Designing a nanobody against an archaeal HicB antitoxin

The target was an archaeal antitoxin of the HicB family, from a type II toxin-antitoxin system.

Target sequence, possibly a single domain: MVRCIYAYTVEKLYDNYIVYFPDVNGCEAIIPSKFDILGVASTILGDHLSYLLKSNTQIPNPKYKPRPKTLDNIVDITFD

Starting nanobody, numbered sequentially like the target: EVQLVESGGGLVQAGGSLRLSCVASGIDISNKYMAWYRQPPGNERDWVATIWKGETDSADSVKGRFTVSRDNAKNTLYLQMNSLEPEDTATYYCWDGGRKIWGQGTLVTVSS

Structure prediction before any mutation:
């Protein structure tokens, strides 16, 4: 069990959100706006990091901070 | 070994239907963020449809014609494609959004 806090950025494009984790290379998604952004972001991050651990790949260090007055947010998750 | 394997593509006439399958092995895709993308010849990959838990959505260009679904017991993602048009011709890919795993694709050719 590993617990980490990573920030993500959000850009709205029509009825979708583009979510990107600056500190986690390749961890991004286009999320339909009807979905819970935090829920999906937490799911994809947890699965991504768990896959890195199973592949003996180093977990990236969180450095990015959410920009104020934006849709940026954090994921505080535990993963395997 | 983690794999996504698409199947069910082929040649079909306009107005026809196909159901694509994506069988996952080495990972459980139940309730995960999964999607279908397609790459028309000579173009970039385009989003087609997404499923997360029990929620689904699709691109406007296929809305009402394509339906994504998942059978958790079979660890399989489906794309039901109805009222096919020649512009739906593409290689269709299954994608696991969290683990960044793509399948090898299945070709769909829609003739007029």
């Amino acid at each position: 069990m590993v617990r980490c806090i990573y920030a993500y950025t959000v850009e709205k494009l029509y009825d979708n959100y583009i979510v990107y984790f600056p500190d986690v290379n390749g961890c991004e998604a286009i999320i339909p706006s009807k979905f819970d952004i935090l829920g999906v972001a937490s799911t994809i991050l947890g699965d991504h990091l768990s896959y890195l651990l199973k592949s003996n790949t180093q977990i990236p260090n969180p450095k990015y901070k959410p920009r104020p007055k934006t849709l940026d947010n954090i994921v505080d998750i535990t993963f395997d | 070994e983690v794999q996504l394997v698409e199947s069910g593509g082929g040649l079909v006439q306009a107005g026809g239907s196909l159901r694509l399958s994506c069988v996952a092995s080495g990972i459980d895709i139940s309730n995960k963020y999964m999607a279908w993308y397609r790459q028309p010849p000579g173009n970039e990959r385009d989003w087609v449809a997404t499923i997360w838990k029990g929620e689904t959505d699709s691109a406007d260009s296929v809305k009402g014609r394509f339906t994504v679904s998942r059978d958790n017991a079979k660890n399989t993602l489906y794309l039901q494609m109805n009222s096919l048009e020649p512009e739906d011709t593409a290689t269709y890919y299954c994608w696991d959004g969290g683990r960044k795993i793509w399948g090898q694709g299945t070709l769909v050719t829609v003739s007029s």

Every structure and outcome described here was computed rather than measured.

The first design combined Y33W in CDR1, D57N in CDR2 and K100R in CDR3, and predicted affinity decreased. The binder's Y33 had hydrogen-bonded to the backbone of target I30 and rested against F35, V40 and I44. Tryptophan is bulkier and lacks tyrosine's hydroxyl, so it may have fitted poorly. D57 had lain against target P32, K34 and F35, and K100 had reached G26 and H48. The variant had no reliable pose, and the start remained the running best.

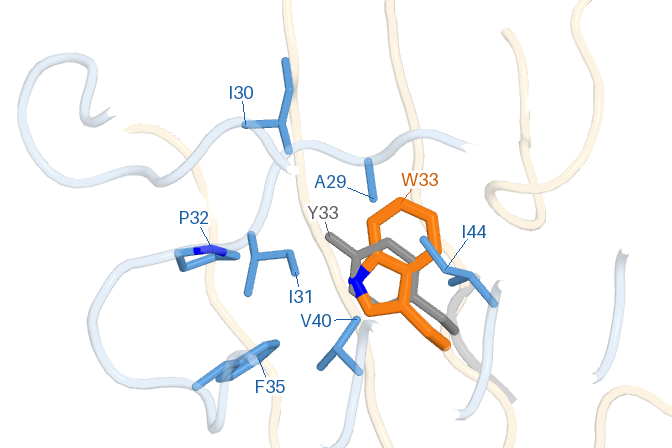
Y33W near target I30, F35, V40 and I44, with the old side chain gray, the new one orange and target residues blue. Throughout, dashed lines are the polar contacts of just the one model drawn; the description keeps to bonds found in a majority of the models.

With E55G and T56N in CDR2, the modelled interaction got much weaker. E55 had leaned on target F35, and the backbone of T56 had hydrogen-bonded to target K34. Glycine removes the packing side chain and may loosen the loop, though no dependable pose emerged to confirm this.

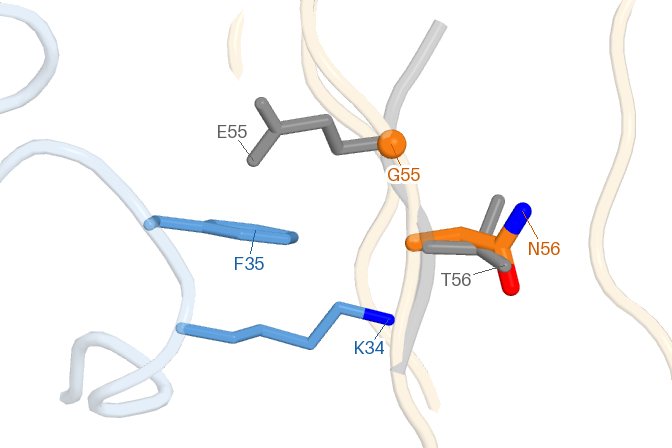
E55G and T56N beside target K34 and F35, with the variant laid onto the earlier pose.

Pairing W52F in CDR2 with G98R in CDR3 lowered predicted affinity. W52 had covered target F35, D36, G39 and V40 and hydrogen-bonded to T43, a bond phenylalanine's ring cannot make. G98 had bonded through its backbone to target H48, a close approach that might leave little room for arginine. Either replacement could account for the uncertain pose.

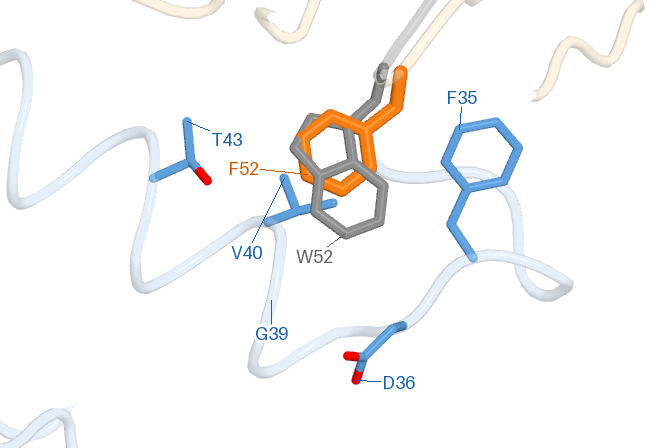
W52F among target F35, D36, G39, V40 and T43.

G54D and E55Q, both in CDR2, increased predicted affinity and became part of the running best. Position 54 made no lasting contact before or after, and Q55 lay against target F35 just as glutamate had. Elsewhere, W52 added packing against target T43, while K100 lost its packing against H48. Moving the negative charge away from F35 and nearby D36 may have helped, but the contacts offered no clear explanation.

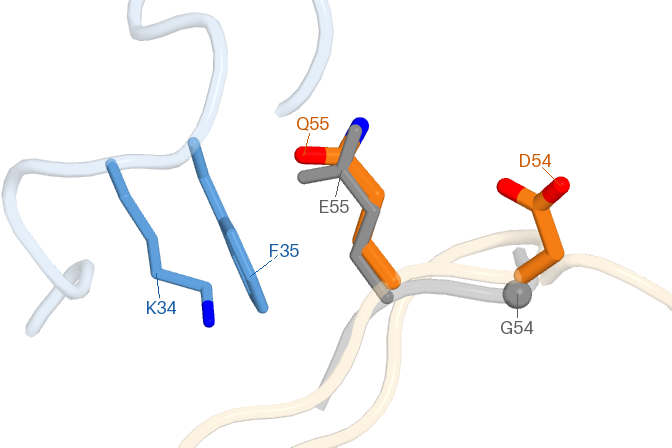
E55Q and G54D near target K34 and F35.

The next design carried G98H and R99V in CDR3, and predicted affinity fell sharply. In the running best, R99 lay along target D47 and Y51 and formed a salt bridge with D47. Valine is short and uncharged, while histidine put a ring where G98 had approached target H48. Both are plausible costs, but the complex could not be modelled with confidence.

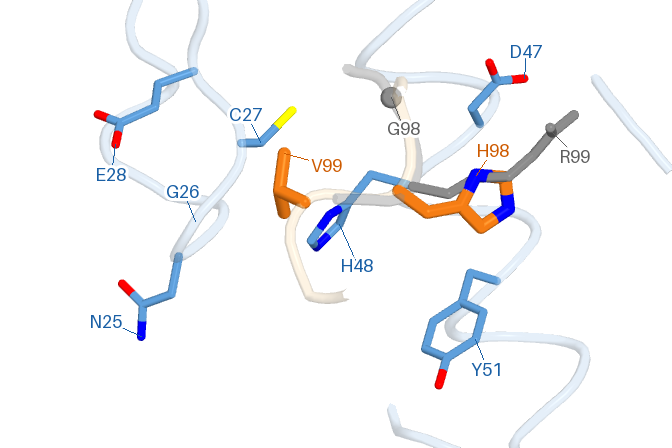
G98H and R99V near target D47, H48 and Y51.

The modelled interaction also got far weaker with K32L in CDR1, T56N and G98L. Leucine could not keep K32's salt bridge to target D47. The other replacements altered residues whose backbones had bonded to target K34 and H48. With no trustworthy pose, the loss could not be assigned among them.

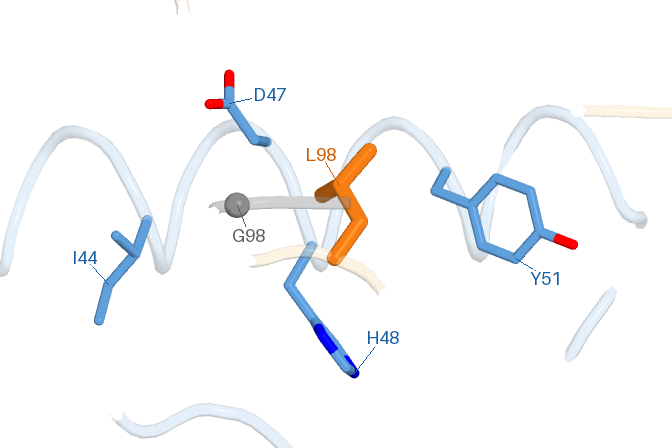
G98L beside target I44, D47, H48 and Y51.

D57N together with G97D and G98K in CDR3 brought a large decrease in predicted affinity. D57N removed a negative charge beside target K34. G97 had only grazed target E28 and I44, and aspartate might be unwelcome between an acid and a hydrophobic side chain. Lysine added bulk at the backbone contact with target H48. The pose was too uncertain to test these ideas.

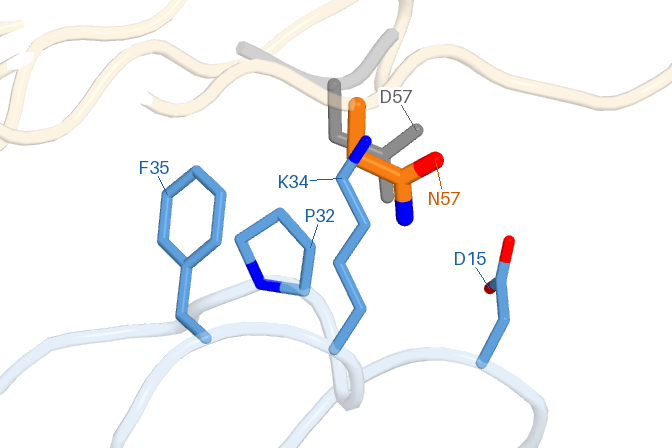
D57N near target P32, K34 and F35.

After K32T and G98Y, the modelled interaction was much weaker, and the nanobody found no convincing placement. Threonine gave up the charge that had paired with target D47, and tyrosine may have crowded the approach to target H48.

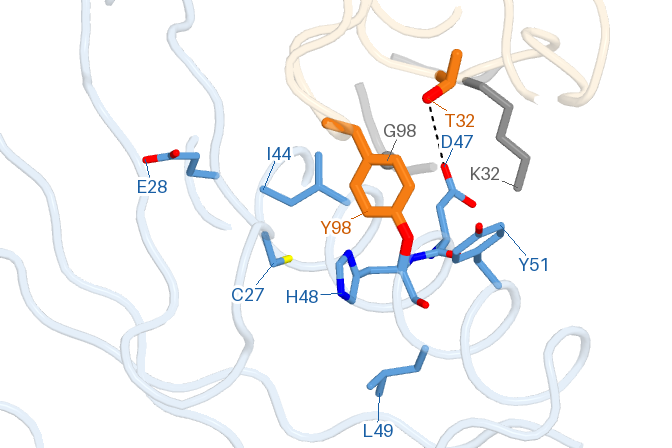
G98Y and K32T near target I44, D47, H48 and Y51.

Predicted affinity dropped steeply with W52N and the CDR3 replacement W95N. Asparagine is too small to cover the target surface from F35 to T43 as W52 had. W95 had merely brushed target E28, although it may have supported the nanobody's own structure. No reliable pose was obtained.

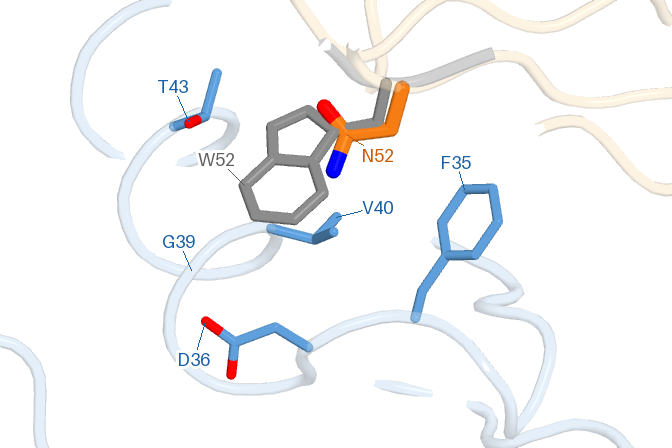
W52N facing target F35, D36, G39, V40 and T43.

The design with K32A, M34L and K100Q showed a large increase in predicted affinity and became the running best. In CDR1, A32 lost the salt bridge and only skimmed target T43 and D47, while position 34 had no steady contact as either residue. In CDR3, K100 had by then been resting on target C27 and hydrogen-bonding to the backbone of E28, and neutral Q100 kept only the bond. These contacts did not explain the gain. They did show that K32's salt bridge was dispensable here, which suggests its loss alone did not account for the K32L and K32T results.

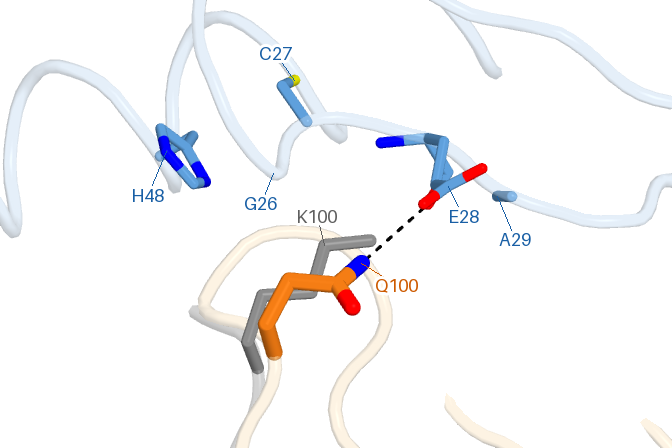
K100Q beside target G26, C27, E28 and H48.

D57P and R99F made the modelled interaction far weaker. P57 still touched target P32 and F35 but no longer K34, and the neighbouring T56 lost its backbone bond to K34. F99 still lay against target D47 and Y51, without the salt bridge. I101 also left target Y51, although Q100 gained contact with G26. Since the new residues kept much of the packing, the lost polar contacts were a likely cause.

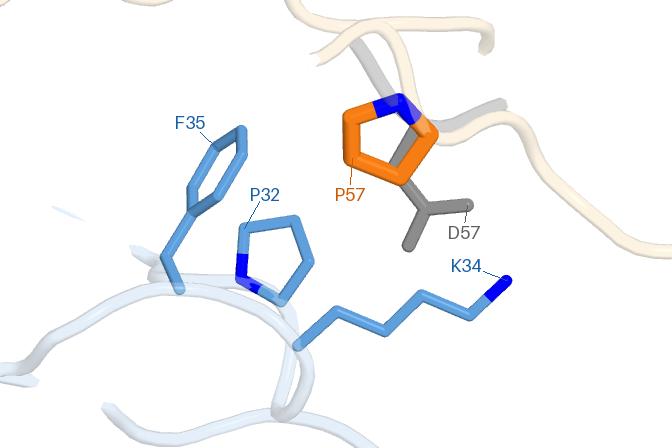
D57P against target P32, K34 and F35.

Q55M with G98K reduced predicted affinity greatly and left the pose unresolved. Methionine could in principle pack on target F35 as Q55 had, so suspicion fell more on lysine at the close backbone contact with target H48.

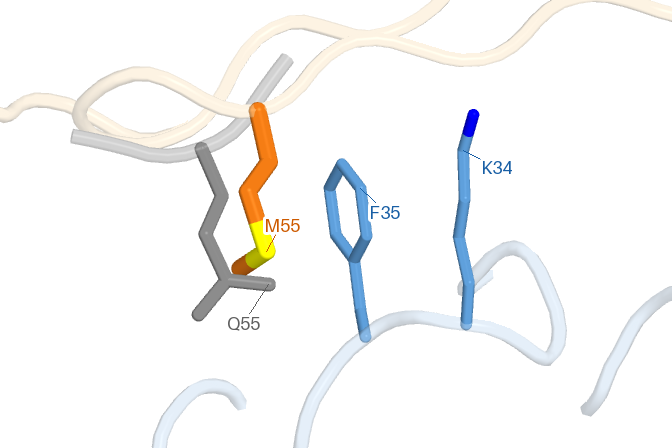
Q55M beside target K34 and F35.

N31S in CDR1, T50V in CDR2 and I101W in CDR3 left predicted affinity essentially unchanged and were not kept. S31 grazed target T43 as asparagine had. V50 added target P32 to the existing contact with F35, W101 took over isoleucine's packing on target Y51, and Q100 picked up target G26. These positions seemed tolerant, though the extra hydrophobic surface brought no net benefit.

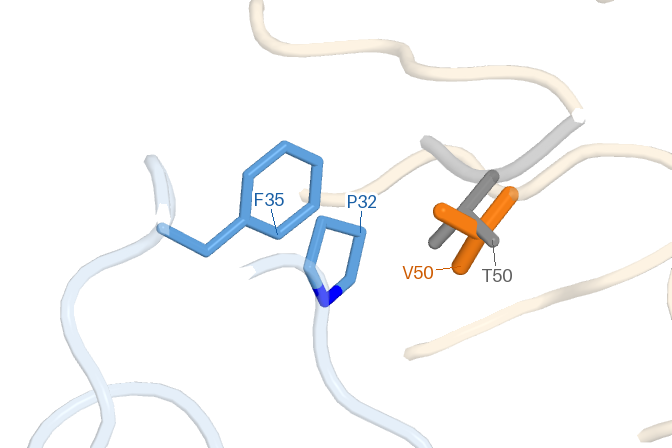
T50V next to target P32 and F35.

A much weaker modelled interaction followed W95Y and G98L. W95 had no persistent target contact in the running best, whereas G98 held the backbone bond to target H48. Crowding by leucine was the simpler interpretation, but without a credible pose an indirect effect of Y95 remained possible.

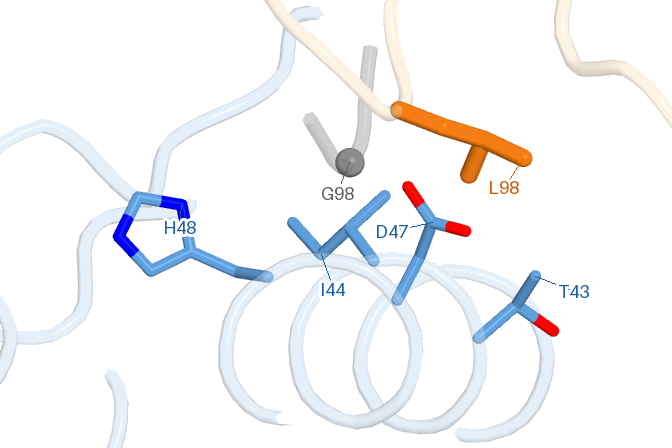
G98L near target T43, I44, D47 and H48.

For N31Q, W52Y and G98R, predicted affinity was far lower. N31 had made only glancing contact with target T43. Tyrosine kept an aromatic ring at 52, but it is narrower than tryptophan and places its hydrogen-bonding group differently, so it may not have matched target F35 through T43. Arginine again displaced the glycine beside target H48, and the pose was unreliable.

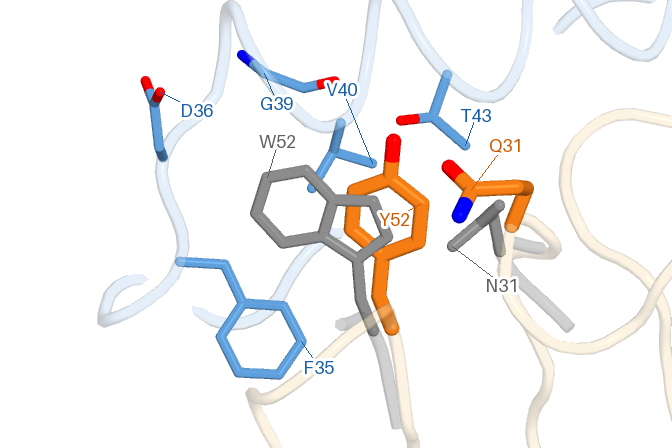
W52Y and N31Q near target F35, V40 and T43, with the variant laid onto the earlier pose.

Combining Q55V, D57Y and G98R weakened the modelled interaction severely. Valine shortened the side chain resting on target F35, and tyrosine put a large neutral ring where D57 had met target P32, K34 and F35. With G98 also replaced and no firm pose, the effects could not be separated.

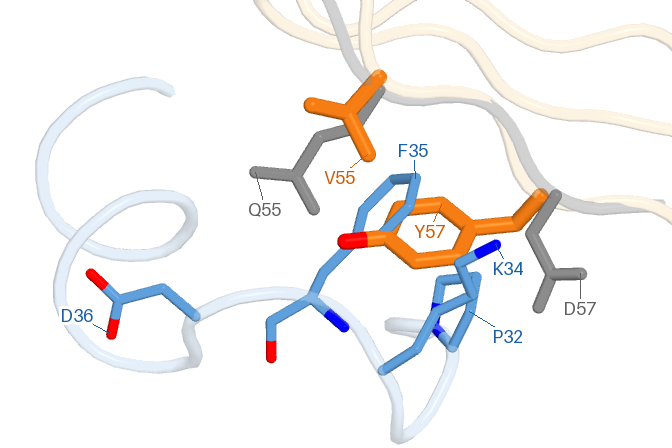
D57Y and Q55V near target P32, K34 and F35, with the variant laid onto the earlier pose.

G26D in the binder's CDR1 and G97Y in CDR3 raised predicted affinity, giving a new running best. The binder's G26 had hardly reached target K54, whereas D26 hydrogen-bonded to it through the backbone, and framework V2 now packed against it too. Y97 rested on target A29, where glycine had offered no side chain. Q100 traded its bond to target E28 for packing and a hydrogen bond at the backbone of target G26. The interface appeared to have broadened, though neither replacement was tested alone.

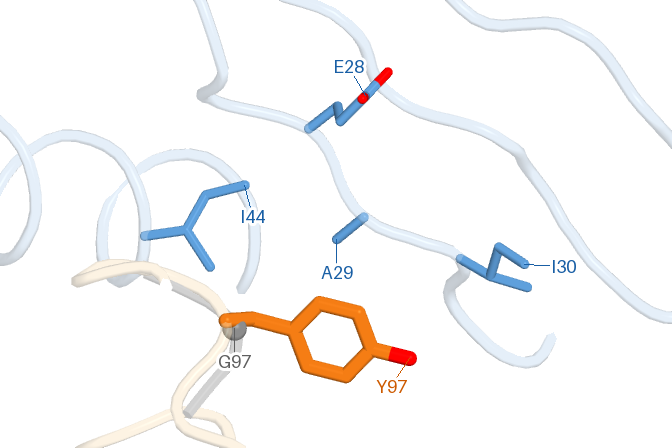
G97Y among target E28, A29, I30 and I44.

This was the best design overall, with a confidently modelled interface and much higher predicted affinity than the start. It carried G26D, K32A, M34L, G54D, E55Q, G97Y and K100Q.

Final sequence: EVQLVESGGGLVQAGGSLRLSCVASDIDISNAYLAWYRQPPGNERDWVATIWKDQTDSADSVKGRFTVSRDNAKNTLYLQMNSLEPEDTATYYCWDYGRQIWGQGTLVTVSS

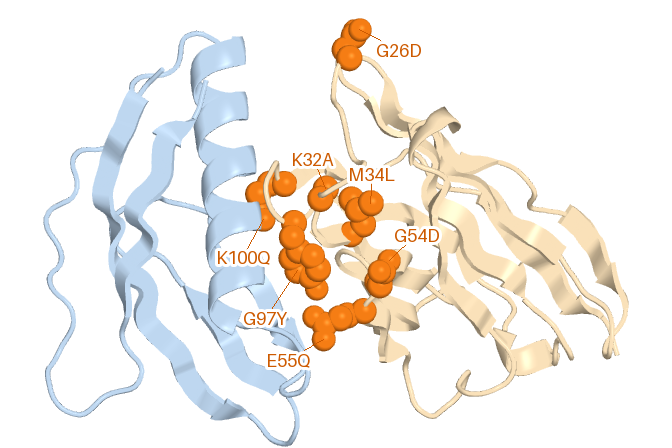
The final complex, with the target pale blue, the binder pale orange and side chains that differ from the start as orange spheres.

Against this target, the predictions favor an aromatic core on the binder: Y33 against target I31, F35, V40 and I44 with a bond to the I30 backbone, and W52 across F35 to T43. Around target K34 and F35, they favor polar Q55, the backbone bond from T56, and acidic D57, which formed a salt bridge with K34 in the final model. On the helix running from target D47 to K54, they favor glycine at 98 beside H48, arginine at 99 for D47, hydrophobic V2 and I101 on Y51, and D26 at K54. The best design also had a small residue at 32, an aromatic at 97 and a neutral hydrogen-bond donor at 100.

The predictions argue most consistently against a large side chain at 98, and also against replacing W52 or D57 or removing R99's charge. Every design that made one of those changes fared worse, although each carried other replacements too, so these remain inferences from a recurring pattern.